Student: The target is acyl-CoA thioesterase from Vibrio.

Target sequence: MELLQDYPIITEIPVAWGEMDALNHVNNVVYFRYFETARLDYFAGLELMEEMATTGIGPVLSETQCRYKLPVTYPDTLLVGSRVTAIEEDRFTMEYQIVSKKLGKVTTVGEATVVMFDFKKQQKARVPERLRNAISATESNT

Starting minibinder: GETYTVKLTGEDKNGNEVVLAEATQEKKDDEITTRIRFLFPEFLDEDVKSDFSKESIDKFYEKFGEGPGEEFIKQYLAALAALQQ

Predicted starting complex, target first:
């Protein structure tokens, strides 16, 4: 899809009827769950959760943002693009873009800051070299 | 544009109030932006994080599980919506 051509990972999410609020639009909180689903899909390609199980070093969300451009209504199927736009010593920044198949338009833009955390030591950790390289390789596929 | 902010606070190990999470909603040019920041003690500068009590950290994780999740976001979006009325 042209609207998502800069996004290496695209996650397809059907809108559930129960996600509608009293105004018959997807509740504003639900969009953050769509981002979470896409983030985990991105992480699956990196084997990040497997690495965390071995090392005790994994991702923690420190900031997230959603900009609501167009309301989403049931029935619909959403295409959620996710990408990493910056990698720093102990964190990386993700961006999300949601396209409604029904509307054929971008409805939603999101961001997340993911901090690497050592759960054994309870402190921030560096982004492991393997993970940094895996992210760079994923972003090169666009 | 109009900006509304809601904060979740806790206590450090000395009993001082600290902000643990902050949700901001801005309406600008008919677009709404919601930003949520999680100010966990473990992410603060070295000088500050050593002051948080284990009890405050444990209470935060007990309330929010393994970190900020959908339930926390729902509570804050509901509070932000109430401020806009």
């Amino acid at each position: 899809m042209e609207l998502l051509q800069d996004y290496p990972i695209i996650t397809e999410i059907p809108v559930a009827w129960g996600e509608m609020d009293a105004l018959n639009h997807v509740n504003n909180v639900v969009y953050f769950r769509y981002f979470e689903t896409a983030r985990l899909d991105y992480f699956a390609g990196l084997e990040l959760m497997e690495e965390m199980a071995t090392t005790g070093i994994g991702p923690v969300l420190s900031e997230t943002q959603c900009r609501y451009k167009l309301p989403v209504t049931y029935p619909d199927t959403l295409l959620v693009g996710s990408r990493v736009t910056a990698i720093e010593e102990d964190r990386f920044t993700m961006e999300y873009q949601i396209v409604s198949k029904k509307l054929g338009k971008v409805t939603t833009v999101g961001e997340a800051t993911v901090v690497m955390f050592d759960f054994k030591k309870q402190q921030k950790a560096r982004v492991p070299e393997r993970l940094r390289n895996a992210i760079s390789a994923t972003e090169s596929n666009t | 544009g109009e900006t509304y902010t809601v904060k979740l606070t806790g206590e450090d190990k000395n009993g001082n109030e600290v902000v643990l999470a902050e949700a901001t909603q801005e309406k600008k040019d008919d677009e709404i932006t919601t930003r949520i920041r999680f100010l966990f003690p473990e992410f603060l500068d070295e000088d500050v994080k050593s002051d948080f009590s284990k009890e405050s950290i444990d209470k935060f994780y007990e309330k929010f599980g393994e970190g900020p999740g959908e339930e926390f976001i729902k509570q804050y979006l509901a509070a932000l919506a109430a401020l806009q009325q």

All structures and binding changes here are computed, not measured.

In the binder, strand 3's I36 pairs backbones with target T64 and packs against it, while helix 1's F43 grazes target K124. Is I36L with F43Y worth pursuing?

Tutor: Not for binding, which is predicted to stay similar. L36 keeps both interactions and adds target F32, while Y43 has no steady contact. The starting design remains the template.

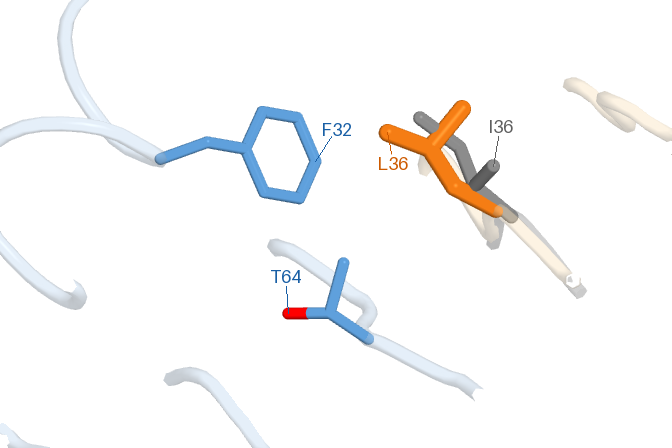
I36L beside target F32 and T64, with the old side chain gray, the new one orange and the target blue. Each close-up shows one of several predicted models, with close polar atoms joined by dashes; only those that persist from model to model count as bonds in the text.

Student: Strand 3's E31 forms salt bridges with target R67 and K69; helix 3's L77 has no stable contact. What should E31M with L77K do?

Tutor: Little effect is expected. M31 packs against both residues without the charge pairing, and K77 makes no lasting contact. New contacts elsewhere in the shifted pose may compensate.

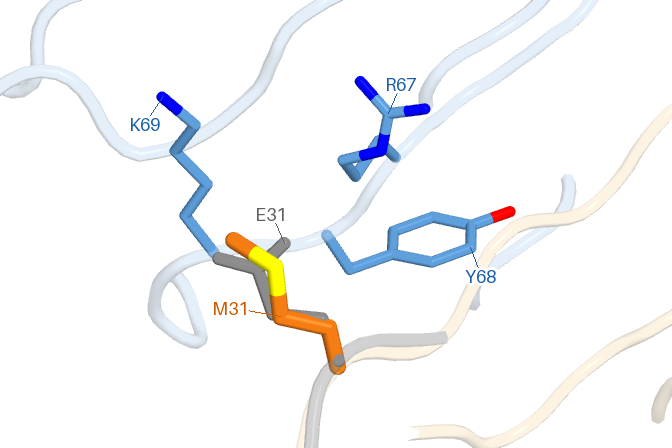
E31M with target R67, Y68 and K69.

Student: Strand 3's T34 rests against target F32 and Y68 and pairs backbones with target C66. Helix 3's K74 lacks steady contact. How do T34I and K74E look together?

Tutor: Promising: predicted binding improves, and this becomes the template. I34 keeps those contacts, E74 brushes target V29, and binder E42 gains a salt bridge to target R91. Isoleucine plausibly suits the aromatic patch better than polar threonine, but neither change is tested alone.

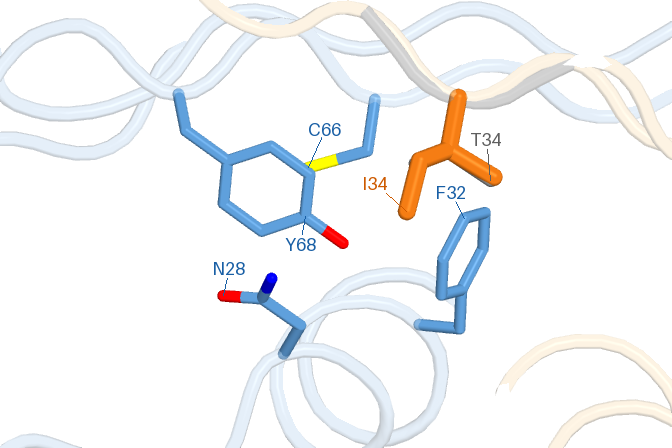
T34I with target F32, C66 and Y68.

Student: Strand 3's F38 packs and pairs backbones with target S62, and loop residue G65 skims target F119. Is F38I with G65A worth pursuing?

Tutor: No, predicted binding is far worse. I38 keeps only the backbone bond, and A65 loses contact. The missing ring or a loop deprived of glycine's flexibility could be responsible.

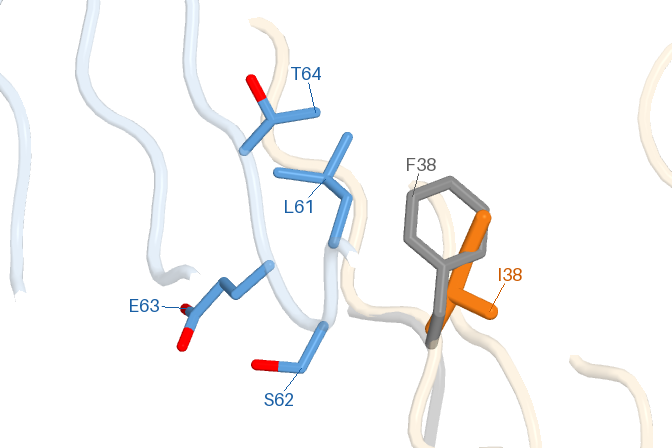
F38I with target L61, S62, E63 and T64.

Student: Helix 2's K63 has no regular target contact. What is expected of K63N?

Tutor: Essentially no effect on predicted binding. N63 is also out of contact. Binder Y61 gains a hydrogen bond to target Q122, while the salt bridge to target R91 disappears.

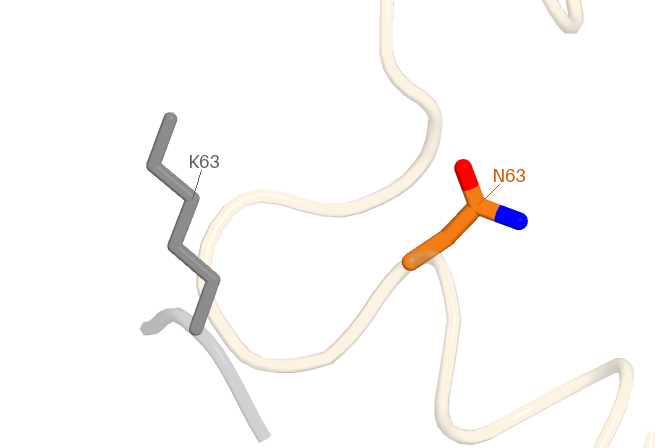
K63N, with the old binder laid onto the new pose and no target residue nearby.

Student: Helix 3's E70 packs against target R33 and forms a salt bridge with it. How does E70F look?

Tutor: Unremarkable, with modelled binding about unchanged. F70 lies against target R33 and E36, so ring packing may replace the charge pair.

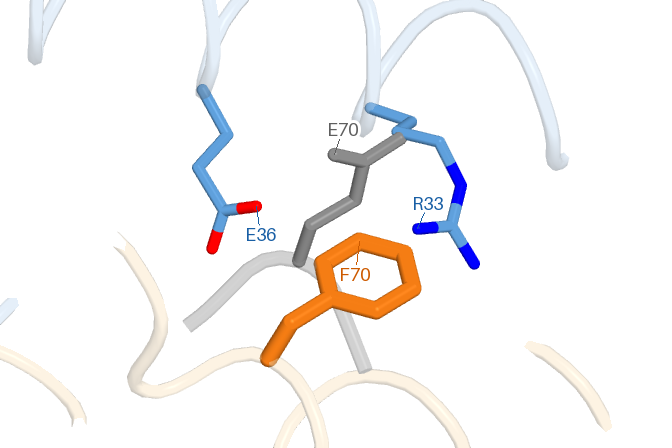
E70F with target R33 and E36, the old binder laid onto the new pose.

Student: I36 now touches target F32 and still pairs with target T64. Is I36R worth pursuing?

Tutor: No, it is predicted to bind worse, although both contacts persist. Since leucine appears tolerated, the likely problem is a charge beside the aromatic ring.

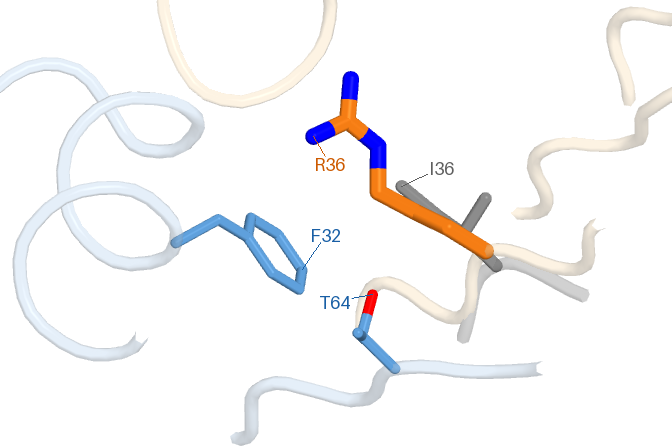
I36R with target F32 and T64.

Student: Loop residue P68 leans on target L61. What should P68L do?

Tutor: Little change is expected. The pose shifts and L68 meets target V29 instead, apparently trading one nonpolar contact for another. The salt bridge to target R91 is lost.

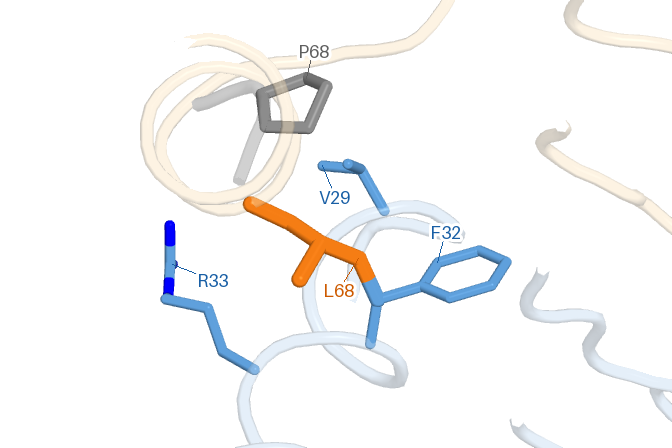
P68L with target V29, F32 and R33, the old binder laid onto the new pose.

Student: Helix 1's P41 touches target V60. How does P41I look?

Tutor: Promising: computed binding improves, making this the template. I41 keeps target V60 and reaches target S62, V115 and F117, probably filling a largely hydrophobic patch that proline only partly covers.

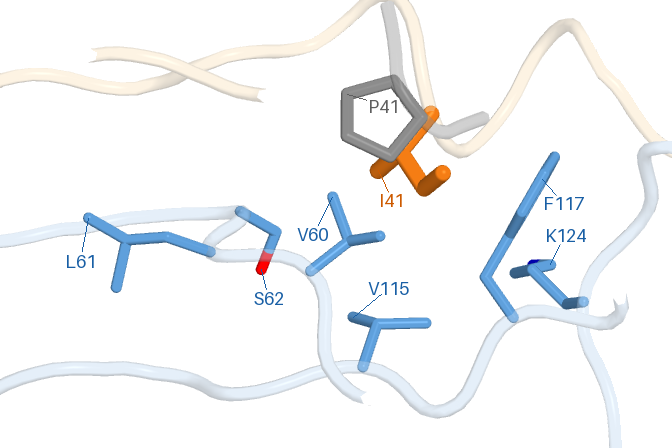
P41I with target V60, S62, V115 and F117.

Student: Strand 3's R35 packs against target E63 and Q65, with a salt bridge to the former. Is R35M worth pursuing alongside I41M, in that hydrophobic patch?

Tutor: No, predicted binding is far worse, and no reliable pose emerges. Losing the charge pair or isoleucine's branched shape could matter, but I cannot separate them.

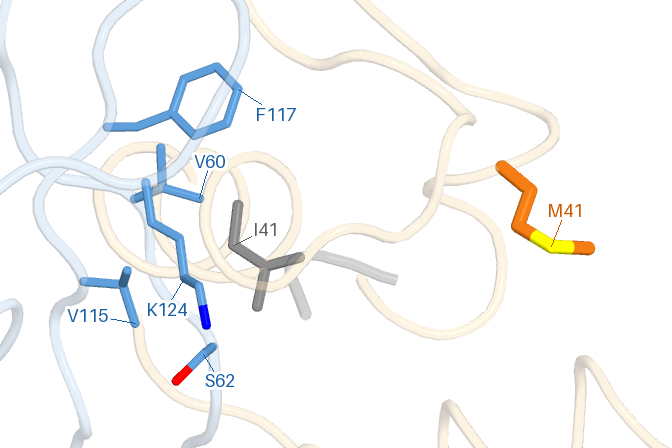
I41M laid onto the earlier design's pose, with target V60, V115 and F117.

Student: Loop residue D45 holds target K124 through packing, a salt bridge and a hydrogen bond to its backbone. What is expected of D45L?

Tutor: About the same predicted binding. L45 only grazes target Q122, but the pose shifts and binder P68 gains target V29 and F32, perhaps offsetting the loss.

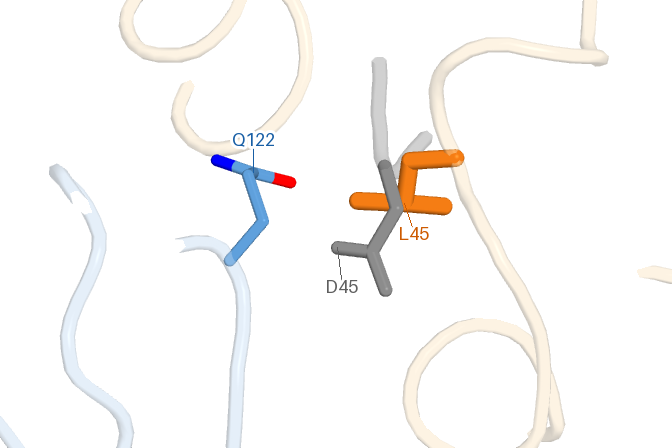
D45L with target Q122, the old binder laid onto the new pose.

Student: Helix 2's Y61 packs against target Q122 and hydrogen-bonds to it. How does Y61P look?

Tutor: Unremarkable: predicted binding holds, although P61 loses contact and binder I41 leaves target F117. The tyrosine seems dispensable in this template.

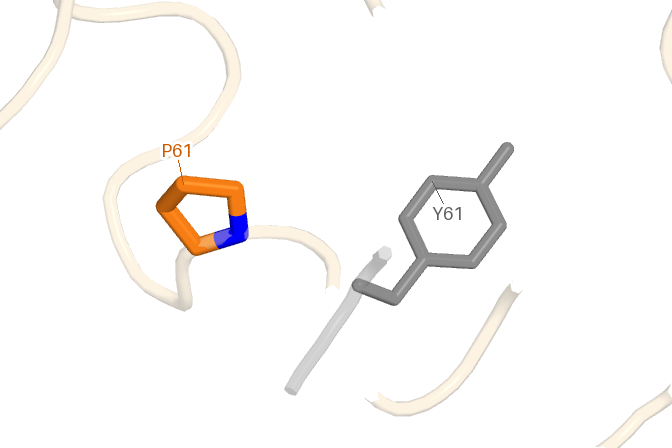
Y61P, with the old binder laid onto the new pose and no target residue nearby.

Student: Loop residue V48 makes no sustained contact. Is V48K worth pursuing?

Tutor: Yes, it is predicted to bind better and becomes the template. K48 has no steady contact either, though binder Y61 gains target F117. Any benefit seems indirect, and the contacts do not really explain it.

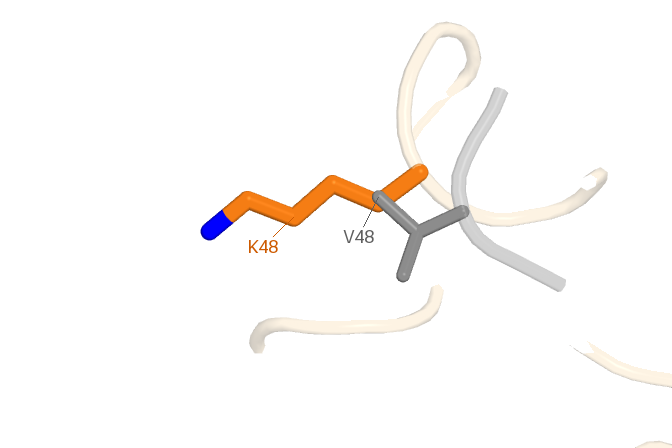
V48K, with no target residue nearby.

Student: D45 still has its packing and salt bridge with target K124. What should D45E do?

Tutor: It is expected to weaken binding. E45 keeps both and adds target Q123, but binder E31, P68 and L77 each lose a packing contact. The longer side chain may nudge the binder out of place.

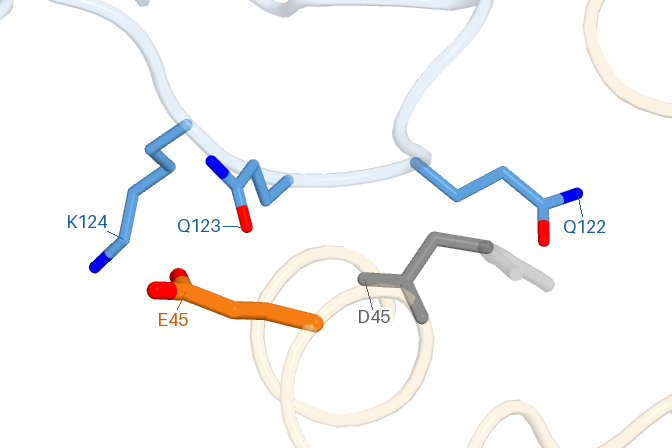
D45E with target Q122, Q123 and K124, the old binder laid onto the new pose.

Student: Strand 3's I32 packs and pairs backbones with target Y68. Loop residue K49 hydrogen-bonds to the backbone of target K121 and Q122. How do I32L and K49R look together?

Tutor: Poor; predicted binding deteriorates. L32 keeps its contacts, but R49 misses target K121, and binder E31 and L77 lose some packing. Lysine may fit that backbone better, though either change could be responsible.

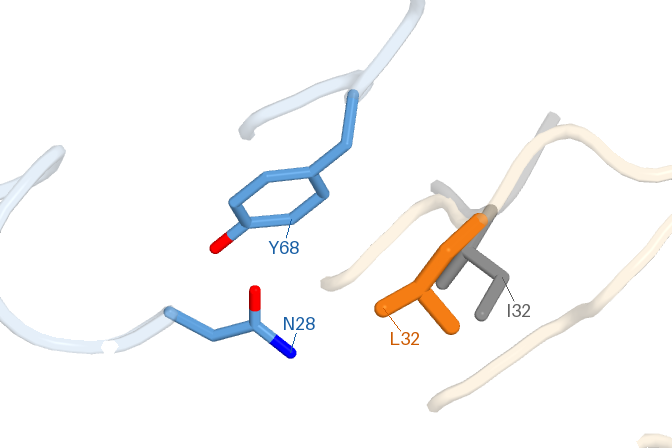
I32L with target N28 and Y68.

Student: Returning to D45, the partner of target K124, is D45Q worth pursuing?

Tutor: No, predicted binding is far worse. Q45 loses the salt bridge and merely brushes target Q123, while binder E31, I41 and P68 shed contacts. Charge alone cannot explain this position, since glutamate hurts and leucine is tolerated in the earlier template. How the whole binder settles probably matters too.

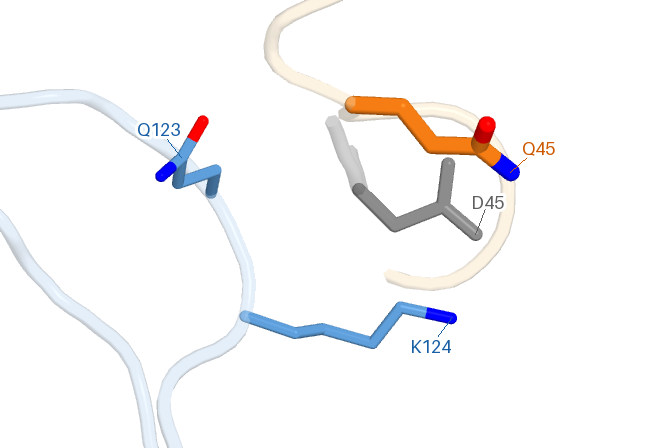
D45Q with target Q123 and K124.

Student: Loop residue E66 lightly touches target P59 and V60. What is expected of E66F?

Tutor: Weaker predicted binding. F66 packs against target V60, F117 and F119, but binder Y61 loses target F117. The new ring may compete for an already occupied surface.

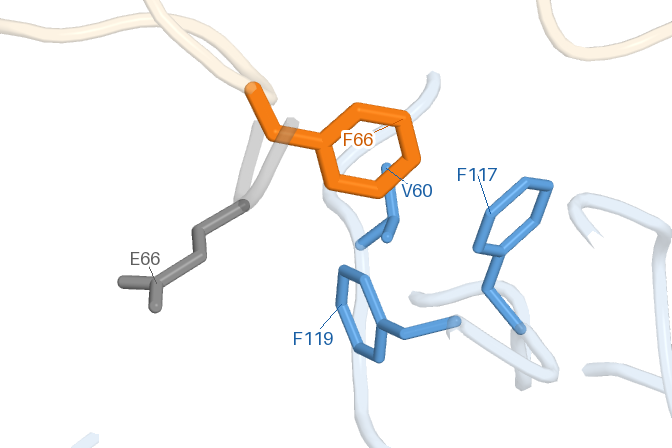
E66F with target V60, F117 and F119.

Student: L77 now rests on target N28 and V29. How does L77I look?

Tutor: Poor; modelled binding falls, even though I77 keeps both and adds target F32. The contacts do not explain it, but isoleucine's branching near the backbone may suit this helix less well.

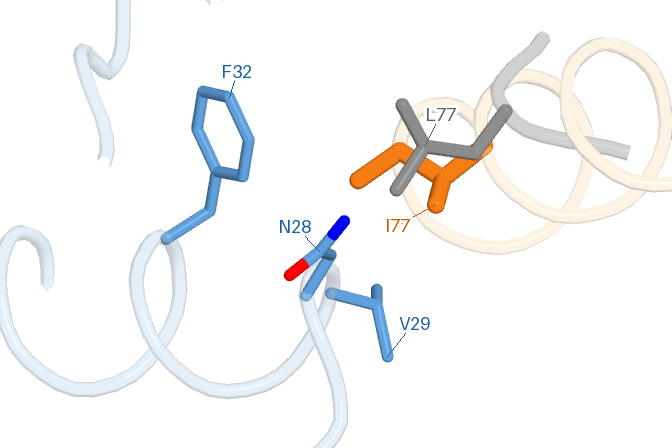
L77I with target N28, V29 and F32.

Student: E70 retains its packing and salt bridge with target R33. Is E70T worth pursuing?

Tutor: No, it is predicted to bind worse. T70 loses contact, and in the shifted pose binder I41, Y61 and P68 lose packing too. Unlike glutamate or phenylalanine, threonine is probably too short to reach target R33.

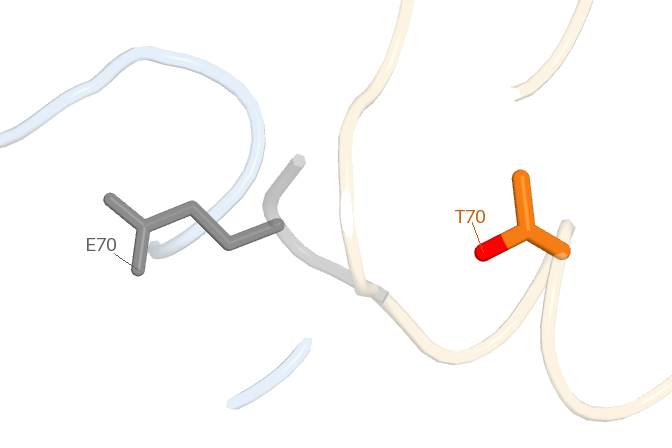
E70T, with the old binder laid onto the new pose and no target residue nearby.

Student: Which design comes out best?

Tutor: The template carrying T34I, K74E, P41I and V48K. Its predicted binding is far better than the start's, and its interface is modelled with confidence.

Final sequence: GETYTVKLTGEDKNGNEVVLAEATQEKKDDEITIRIRFLFIEFLDEDKKSDFSKESIDKFYEKFGEGPGEEFIEQYLAALAALQQ

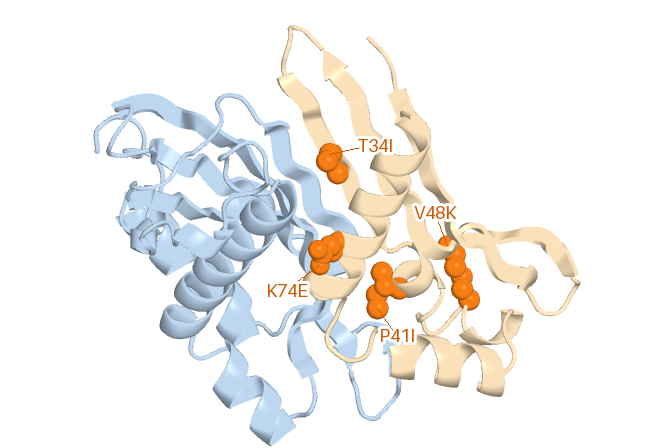
The final complex, with the target pale blue, the binder pale orange and the changed side chains as orange spheres.

Student: What does this target want from a binder?

Tutor: The predictions favor a strand whose backbone, at binder positions 32, 34, 36 and 38, pairs with target Y68, C66, T64 and S62. They favor nonpolar side chains at 34 and 36 near target F32, and isoleucine at 41 against target V60, V115 and F117.

Around that core, they favor aspartate at 45 for target K124, a side chain at 70 large enough to reach target R33, and leucine at 77 against target N28 and V29. Lysine at 48 appears to help indirectly. I32, R35, F38, K49 and G65 are sensible to keep, though the evidence comes only from paired changes.

The predictions disfavor arginine at 36, glutamate or glutamine at 45, phenylalanine at 66, threonine at 70 and isoleucine at 77. Extra contacts at one position do not by themselves mean better predicted binding.